The site on this target, the ferredoxin subunit of nitrite reductase and ring-hydroxylating dioxygenase from Thermaceae, is chemically awkward. It consists mostly of loops, where prolines and a leucine sit among histidines and charged residues of both signs. A binder has to cover the nonpolar patches while leaving the nearby charges and backbone groups with partners or access to water.

Target sequence: MWTPVARLSEFREGRLVVRRPEHKRPILLLHTGEEVFALEDLCTHDDGPLHEGEVEEGAIVCPRHGARFDLRTGRGTLPAPRPVKVFPVRVEGEVVYLDL

Starting design, a 91-residue minibinder: SNYYYDYDYDGPQPLPEEIYYAHMEQLNRLAELMIKNGYPEDKVQQYKDVVEKLARGEIDQEEYRNGVEDVRINVLGMSLDTYKRLAKEAQ

Modelled complex:
């Protein structure tokens, strides 16, 4: 179900963390120029947040041990054992929707 | 639904086939880089063993996390900065 979760004006330095009752973990929203991505704010290696990482070449990089998570698929690299959940995003006007 | 929850791991299970092969490919590249950077092959094999156990579902995520860190620090004597550089190159 497409659900409004944020406005573009709420992003700071291209990022915003939102919490949804539909999900146990926070969702990290990333605005990378022309596109917005949404993924669980969780590194599967150490259960710490991803929002402190840098965005590089279509991935968010966990700052603690360097696991990368692909913004489109959620696939992680070592040492992360498992991918993170990604959410389809739709932006209409100033409103960001997720398929929750 | 678009939920990618097959990878929301709650206990020891083998990795899905695609993830397994991707991890093993990356692991082999990382191990080669460790050896090229002077880490003994028998000690690098200990690191590989921990990752392989996770991939086969023989250890859980906490055991994996502790195991790879233990091997990196206490067996390989590898700094975190070195690990991150080699791991990035292996990606």
């Amino acid at each position: 179900m497409w659900t409004p979760v944020a406005r573009l004006s709420e992003f700071r330095e291209g990022r915003l963390v939102v919490r949804r009752p539909e999900h146990k973990r926070p969702i990290l929203l990333l605005h990378t120029g022309e596109e917005v991505f949404a993924l669980e704010d969780l590194c599967t290696h150490d259960d710490g947040p991803l929002h402190e990482g840098e965005v590089e070449e279509g991935a968010i990089v966990c700052p603690r041990h360097g696991a990368r998570f692909d913004l489109r698929t959620g696939r992680g690299t070592l040492p992360a054992p498992r991918p993170v959940k990604v959410f389809p995003v739709r932006v209409e006007g100033e409103v960001v929707y997720l398929d929750l | 639904s678009n939920y990618y929850y097959d990878y929301d791991y709650d206990g020891p299970q083998p990795l899905p086939e695609e993830i397994y092969y991707a991890h093993m490919e990356q692991l082999n590249r990382l191990a080669e880089l460790m050896i090229k950077n002077g880490y003994p092959e028998d000690k690098v094999q200990q690191y590989k063993d921990v990752v392989e156990k996770l991939a086969r579902g023989e250890i859980d995520q906490e055991e994996y996390r502790n195991g790879v860190e233990d091997v990196r620090i206490n067996v390989l004597g590898m700094s975190l900065d070195t690990y991150k550089r080699l791991a990035k190159e292996a990606q």

All structures and effects on binding here are computed from a model's assessment of the interface, and none is measured. Each step makes one mutation in the template, meaning the best design so far, and is compared with it.

## Step 1: binder position 27

Changing leucine 27 to alanine is predicted to diminish binding. The leucine, in helix 1, rests against target Leu78, which the alanine's methyl group hardly reaches. Binder Leu15 also loses contact with target Arg82. The likely cost is lost hydrophobic cover, and Leu27 stays.

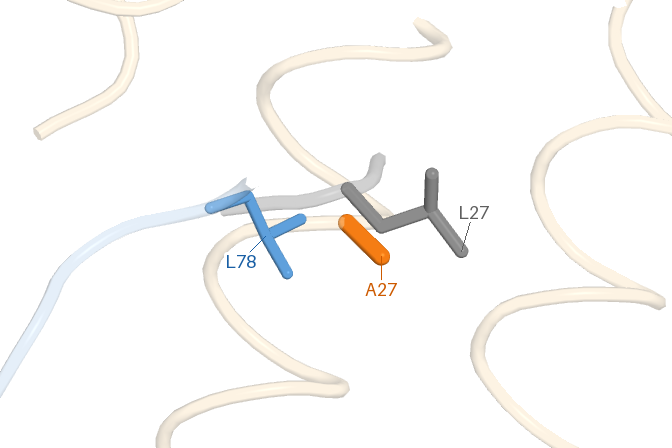
Leucine 27 to alanine beside target Leu78, with the old side chain in gray, the new one in orange and target residues in blue. These views use one predicted model apiece and draw its polar contacts as dashes; the text goes by what most predictions agree on, which may be fewer bonds.

## Step 2: binder position 65

Mutating arginine 65 to phenylalanine leaves computed binding about level. From helix 3, the arginine lies against target His45 and Asp46, hydrogen bonds to the His45 backbone and forms a salt bridge with Asp47. Phenylalanine gives up the polar links but keeps the packing and adds target His65, so its broad ring may compensate. The template keeps arginine.

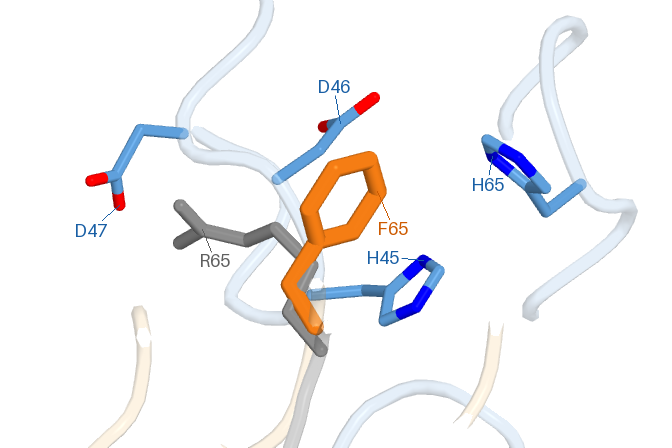
Arginine 65 to phenylalanine, with target His45, Asp46, Asp47 and His65.

## Step 3: binder position 65

With arginine 65 to leucine, the design ranks worse. Of the arginine's partners, leucine touches only target His45, and it makes no polar links. Nonpolar character alone seems insufficient without the extent of an aromatic ring.

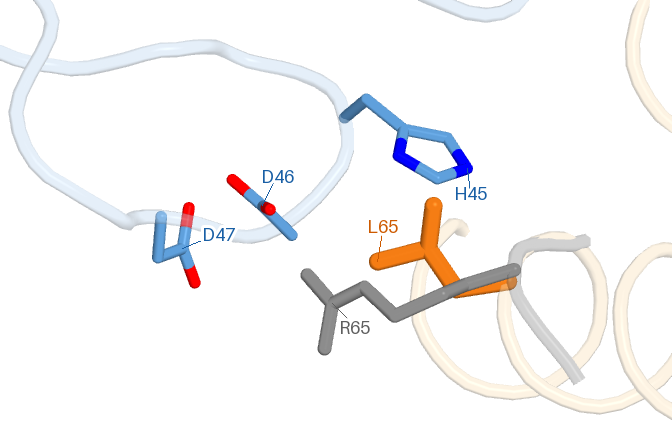
Arginine 65 to leucine, with target His45, Asp46 and Asp47.

## Step 4: binder position 65

Arginine 65 to glutamine comes out behind in the prediction. Glutamine preserves the backbone hydrogen bond to target His45 and the packing on His45 and Asp46, but a neutral amide cannot form the Asp47 salt bridge. The series suggests that this position needs either the charge pair or a ring's wider contact. Arg65 remains.

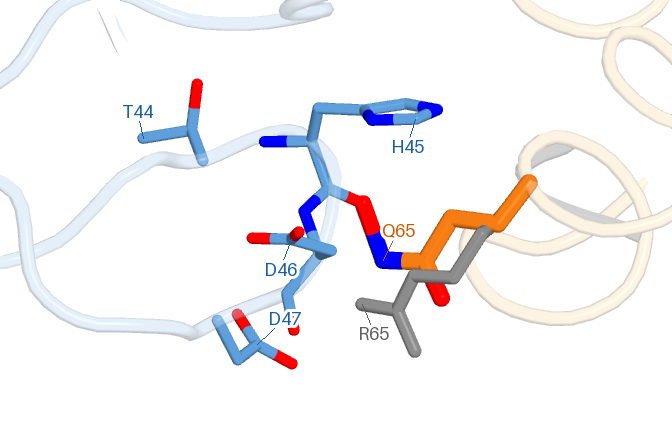
Arginine 65 to glutamine, with target Thr44, His45, Asp46 and Asp47.

## Step 5: binder position 13

Replacing glutamine 13 with alanine makes little predicted difference. This loop residue hydrogen bonds to target Arg82 through its own backbone, whereas the alanine has no persistent target contact. Neither that bond nor the side chain appears essential, and the template is unchanged.

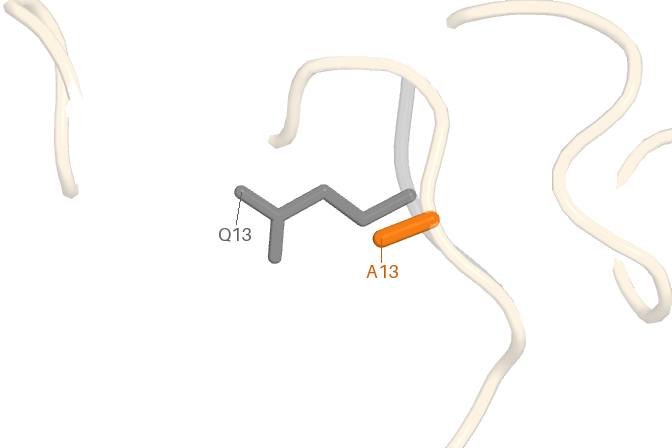
Glutamine 13 to alanine, with no target residue near enough to be drawn.

## Step 6: binder position 61

Shortening glutamine 61 to asparagine is predicted to boost binding. The glutamine, in helix 3, hydrogen bonds to target Asp47 and the Thr44 backbone and touches Pro81. One methylene shorter, asparagine instead lies against target Arg82 and hydrogen bonds to it. Binder Tyr5 also engages Arg82 and Pro83, while some contacts with target Leu78, His65 and Pro63 disappear.

The benefit may come from this regrouping around Arg82, whose guanidinium group is a good donor for an amide oxygen. Asn61 enters the template.

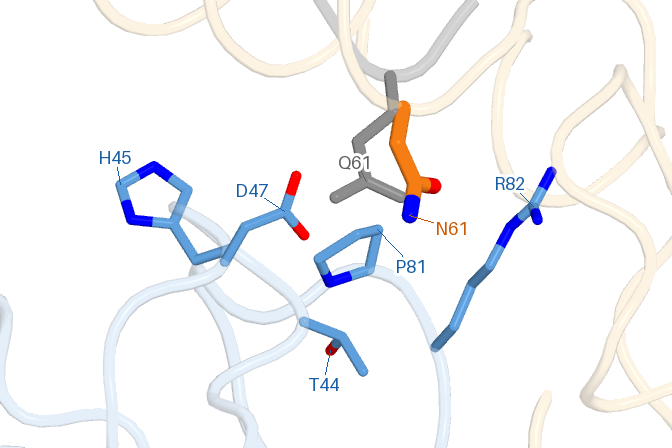
Glutamine 61 to asparagine, with target Thr44, His45, Asp47, Pro81 and Arg82.

## Step 7: binder position 66

Computed binding hardly moves with asparagine 66 to aspartate. Neither version of this helix 3 residue holds a contact with the target, so the added negative charge presumably has little to act on. Asparagine is retained.

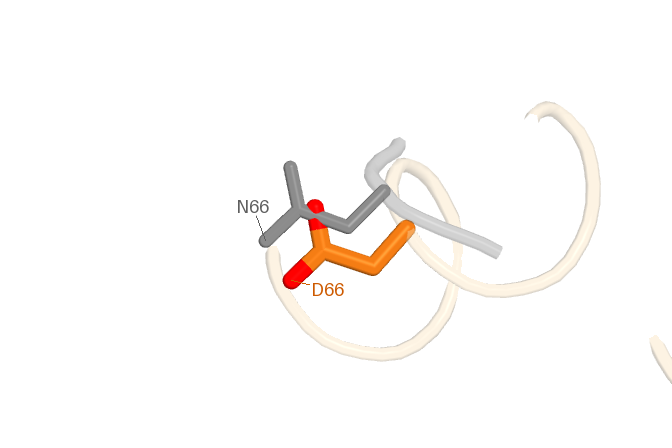
Asparagine 66 to aspartate, with no target residue within drawing range.

## Step 8: binder position 15

Leucine 15 to phenylalanine brings a large predicted loss. The loop leucine packs against target Arg82, but the ring settles on Pro81 instead. Binder Tyr9 loses its backbone hydrogen bond to Arg82, binder Asp10 its salt bridge with target Arg25, and binder His23 its bond to the Pro81 backbone, although His23 regains target Leu78. The bulkier ring probably unsettles the surrounding loop, and Leu15 stays.

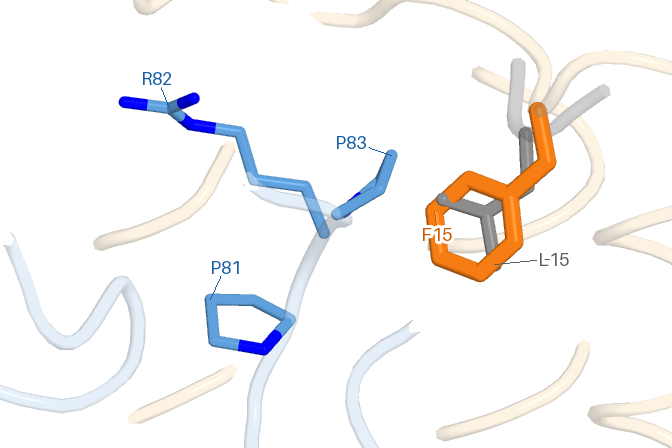
Leucine 15 to phenylalanine, with target Pro81, Arg82 and Pro83.

## Step 9: binder position 7

Computed binding goes down when tyrosine 7 is changed to proline. This loop tyrosine spreads across target Pro83, Val84 and Lys85, and its backbone hydrogen bonds to target Arg25. Proline keeps none of this, and binder Tyr5 slips off Pro83 too. Both the missing aromatic surface and proline's restricted backbone could contribute, and new polar links elsewhere do not make up the difference. Tyr7 is kept.

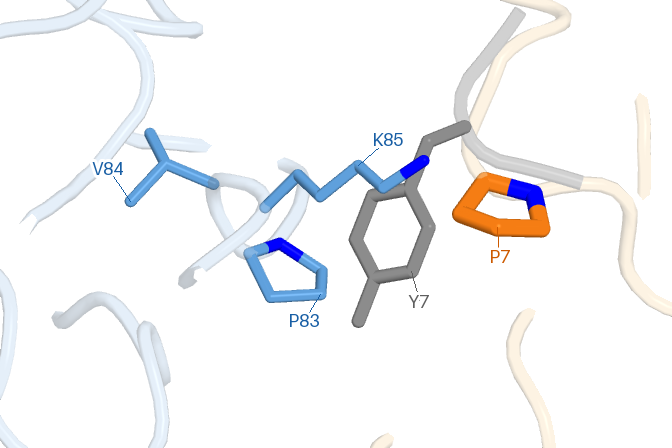
Tyrosine 7 to proline, with target Pro83, Val84 and Lys85.

## Step 10: binder position 64

With tyrosine 64 to lysine, the design ranks far worse. The tyrosine, in helix 3, packs against target Pro79 and Pro81 and hydrogen bonds to the Pro79 backbone. The lysine variant cannot be placed reliably on the target, so its contacts are unknown. Aromatic rings pair well with prolines, and a flexible, charged chain is plausibly a poor substitute. The template retains Tyr64.

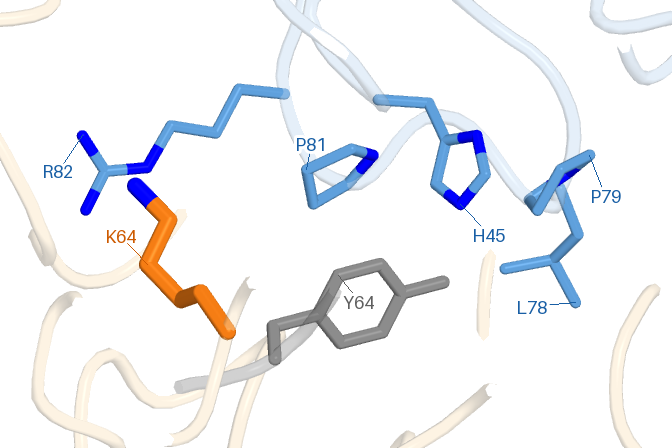
Tyrosine 64 to lysine, laid onto the earlier design's pose, with target His45, Leu78, Pro79, Pro81 and Arg82.

## Step 11: binder position 26

Glutamine 26 to arginine is a predicted loss. From helix 1, glutamine touches target Thr77 and Leu78 and hydrogen bonds to the Leu78 backbone. Arginine keeps only Thr77, and hydrogen bonds from binder His23 and Gln91 vanish as well, though binder Glu18 gains a salt bridge with target Arg75. The amide seems better sized for this stretch of backbone, and it stays.

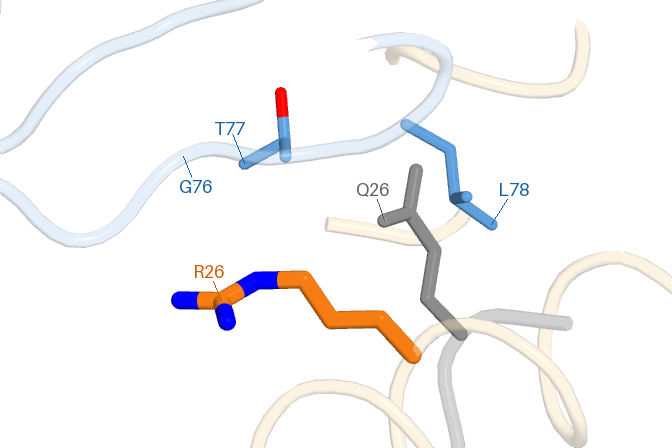
Glutamine 26 to arginine, with target Gly76, Thr77 and Leu78.

## Step 12: binder position 61

Changing asparagine 61 to glutamate is predicted to weaken binding. Glutamate turns the hydrogen bond with target Arg82 into a salt bridge and also touches Pro81. However, binder Tyr5 lets go of Arg82 and Pro83, and the contacts elsewhere that vanished in step 6 return. Glutamate is as long as the original glutamine, which suggests that length matters more here than charge pairing. Asn61 remains.

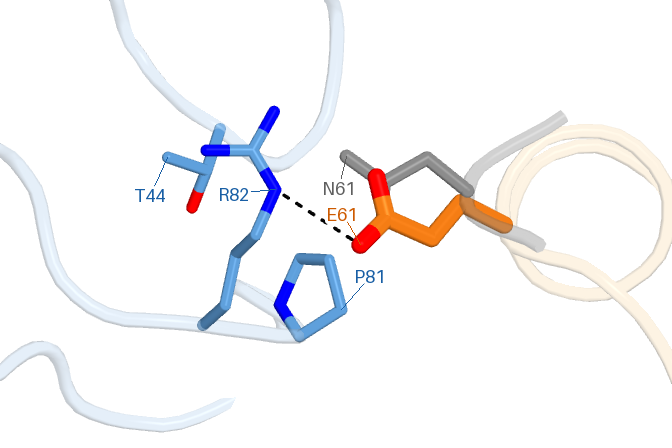
Asparagine 61 to glutamate, with target Thr44, Pro81 and Arg82.

## Step 13: binder position 23

Histidine 23 to glutamine comes out ahead in the prediction. The histidine, in helix 1, hydrogen bonds to the target backbone at Ala80 and Pro81. Glutamine reaches the backbone of target Gly76 and lies against Pro81. Binder Leu15 picks up Pro81, binder Leu30 meets target Leu78, and binder Asn61 bonds to the target's Thr44 backbone, at the expense of some contacts with Arg75 and Arg82.

A flexible amide may let the helix seat better than a rigid ring does. Gln23 joins Asn61 in the template.

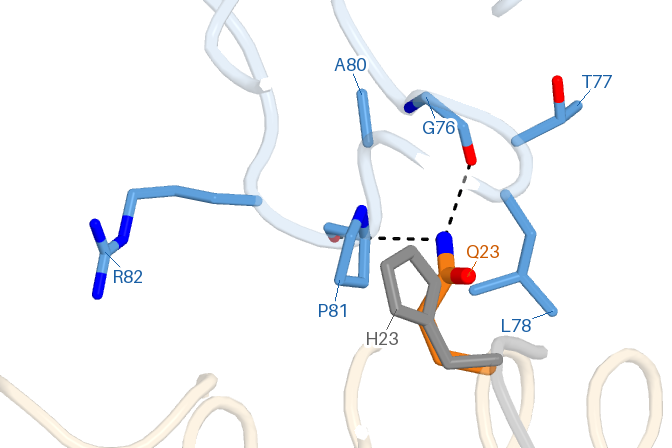
Histidine 23 to glutamine, with target Gly76, Thr77, Leu78, Ala80, Pro81 and Arg82.

## Step 14: binder position 54

Enlarging leucine 54 to phenylalanine lowers computed binding. Both side chains reach from helix 2 to target Pro81 and Arg82, so the ring finds no new partner, while binder Asn61 loses its bond to the target's Thr44 backbone. Crowding is possible, but the contacts say little more. Leu54 is kept.

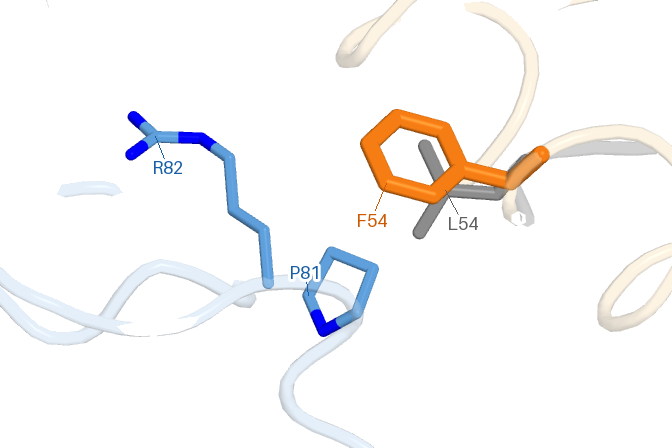
Leucine 54 to phenylalanine, with target Pro81 and Arg82.

## Step 15: binder position 91

Glutamine 91 to histidine ranks about the same. The C-terminal glutamine touches and hydrogen bonds to target Arg68 and Thr77, whereas histidine merely rests on Thr77. Those bonds apparently add little, perhaps because water competes well at an exposed chain end. The mutation is not carried forward.

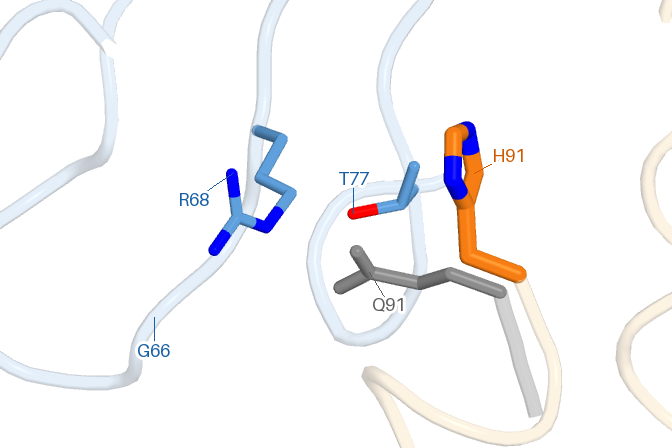
Glutamine 91 to histidine, with target Gly66, Arg68 and Thr77.

## Step 16: binder position 91

Glutamine 91 to arginine gives a predicted gain. Arginine keeps the packing on target Arg68 and Thr77 and trades the glutamine's hydrogen bonds for one to the target's Gly66 backbone. Elsewhere, binder Asp10 forms a salt bridge with target Lys24, and binder Ile19 returns to target Arg75.

The new positive charge sits close to Arg68, which would normally be unfavorable, but the longer reach and added contacts may outweigh that. Arg91 goes into the template.

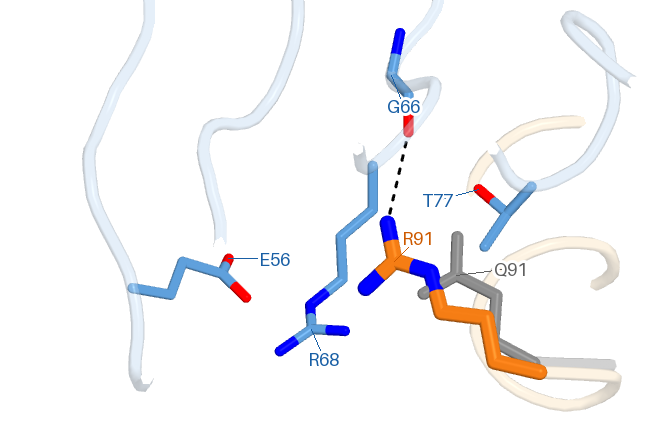
Glutamine 91 to arginine, with target Glu56, Gly66, Arg68 and Thr77.

## Step 17: binder position 83

Tyrosine 83 to phenylalanine has no clear effect on computed binding. Either ring, projecting from helix 4, sits against target Pro79, so the hydroxyl looks dispensable. The template keeps tyrosine.

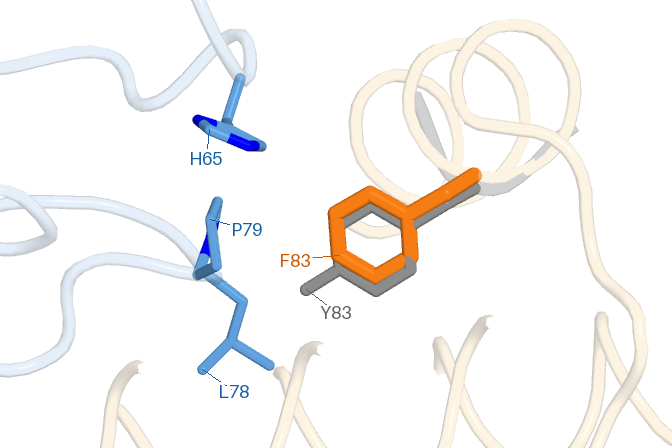
Tyrosine 83 to phenylalanine, with target His65, Leu78 and Pro79.

## Step 18: binder position 23

Reverting glutamine 23 to histidine is predicted to diminish binding sharply. In this template, glutamine packs on target Pro81 and bonds to the backbone of both Gly76 and Pro81. Histidine bonds to Ala80 and Pro81 and leans on target Leu78. Despite some new hydrogen bonds elsewhere, binder Tyr7 loses target Arg25, Val84 and Lys85, hinting that position 23 influences how distant parts of the binder sit. The direction agrees with step 13, and Gln23 stays.

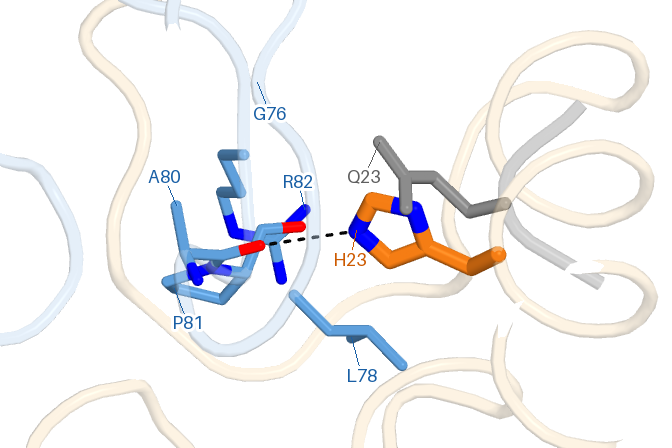
Glutamine 23 to histidine, with target Gly76, Leu78, Ala80, Pro81 and Arg82.

## Step 19: binder position 87

Alanine 87 to leucine comes out behind in the prediction. The alanine, in helix 4, only grazes target Leu78, while leucine packs on both Leu78 and Pro79. Yet binder Gln23 shifts onto Leu78, losing its Gly76 bond and its packing on Pro81, and binder Leu15 leaves Pro81 too. The added bulk seems to displace more useful contacts, so Ala87 remains.

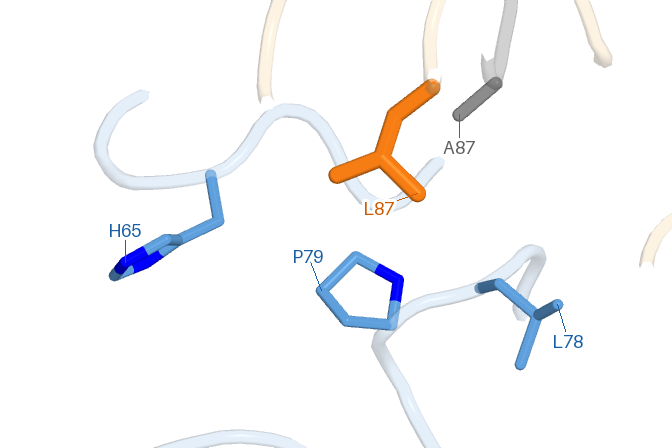
Alanine 87 to leucine, with target His65, Leu78 and Pro79.

## The resulting design

The best design overall carries glutamine 61 to asparagine, histidine 23 to glutamine and glutamine 91 to arginine. It ranks far better than the start in predicted binding, and its interface is modelled with confidence.

Final sequence: SNYYYDYDYDGPQPLPEEIYYAQMEQLNRLAELMIKNGYPEDKVQQYKDVVEKLARGEIDNEEYRNGVEDVRINVLGMSLDTYKRLAKEAR

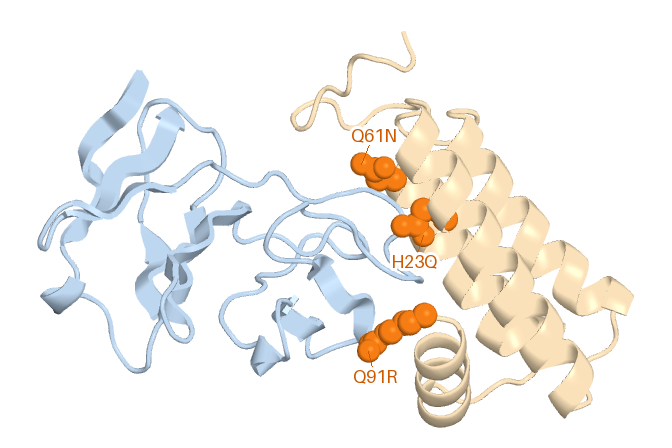
The whole final complex, with the target in pale blue, the binder in pale orange and side chains that differ from the start as orange spheres.

## What this target wants

The predictions favor close-fitting cover of the target loop from Leu78 to Pro83. On the binder, that means Tyr64 against the prolines, leucines at 15, 27 and 54, and an aromatic ring at 83, with or without a hydroxyl. Binder Tyr7 extends the cover to target Val84 and Lys85.

The favored polar residues are amides of the appropriate length: binder Gln23 and Gln26 for the target backbone, and Asn61 for target Arg82. Binder position 65 suits arginine, which pairs with target Asp47, or about equally phenylalanine. Arginine is also preferred at binder position 91, where it reaches target Gly66. Binder positions 13 and 66 tolerate the mutations tried.

In the binder, the predictions argue against extra bulk at 15, 54 and 87, alanine at 27, proline at 7, histidine at 23, leucine or glutamine at 65, and the charged replacements tried at 26, 61 and 64. A new salt bridge or hydrophobic contact can accompany weaker computed binding, so judge each mutation by what happens across the whole interface.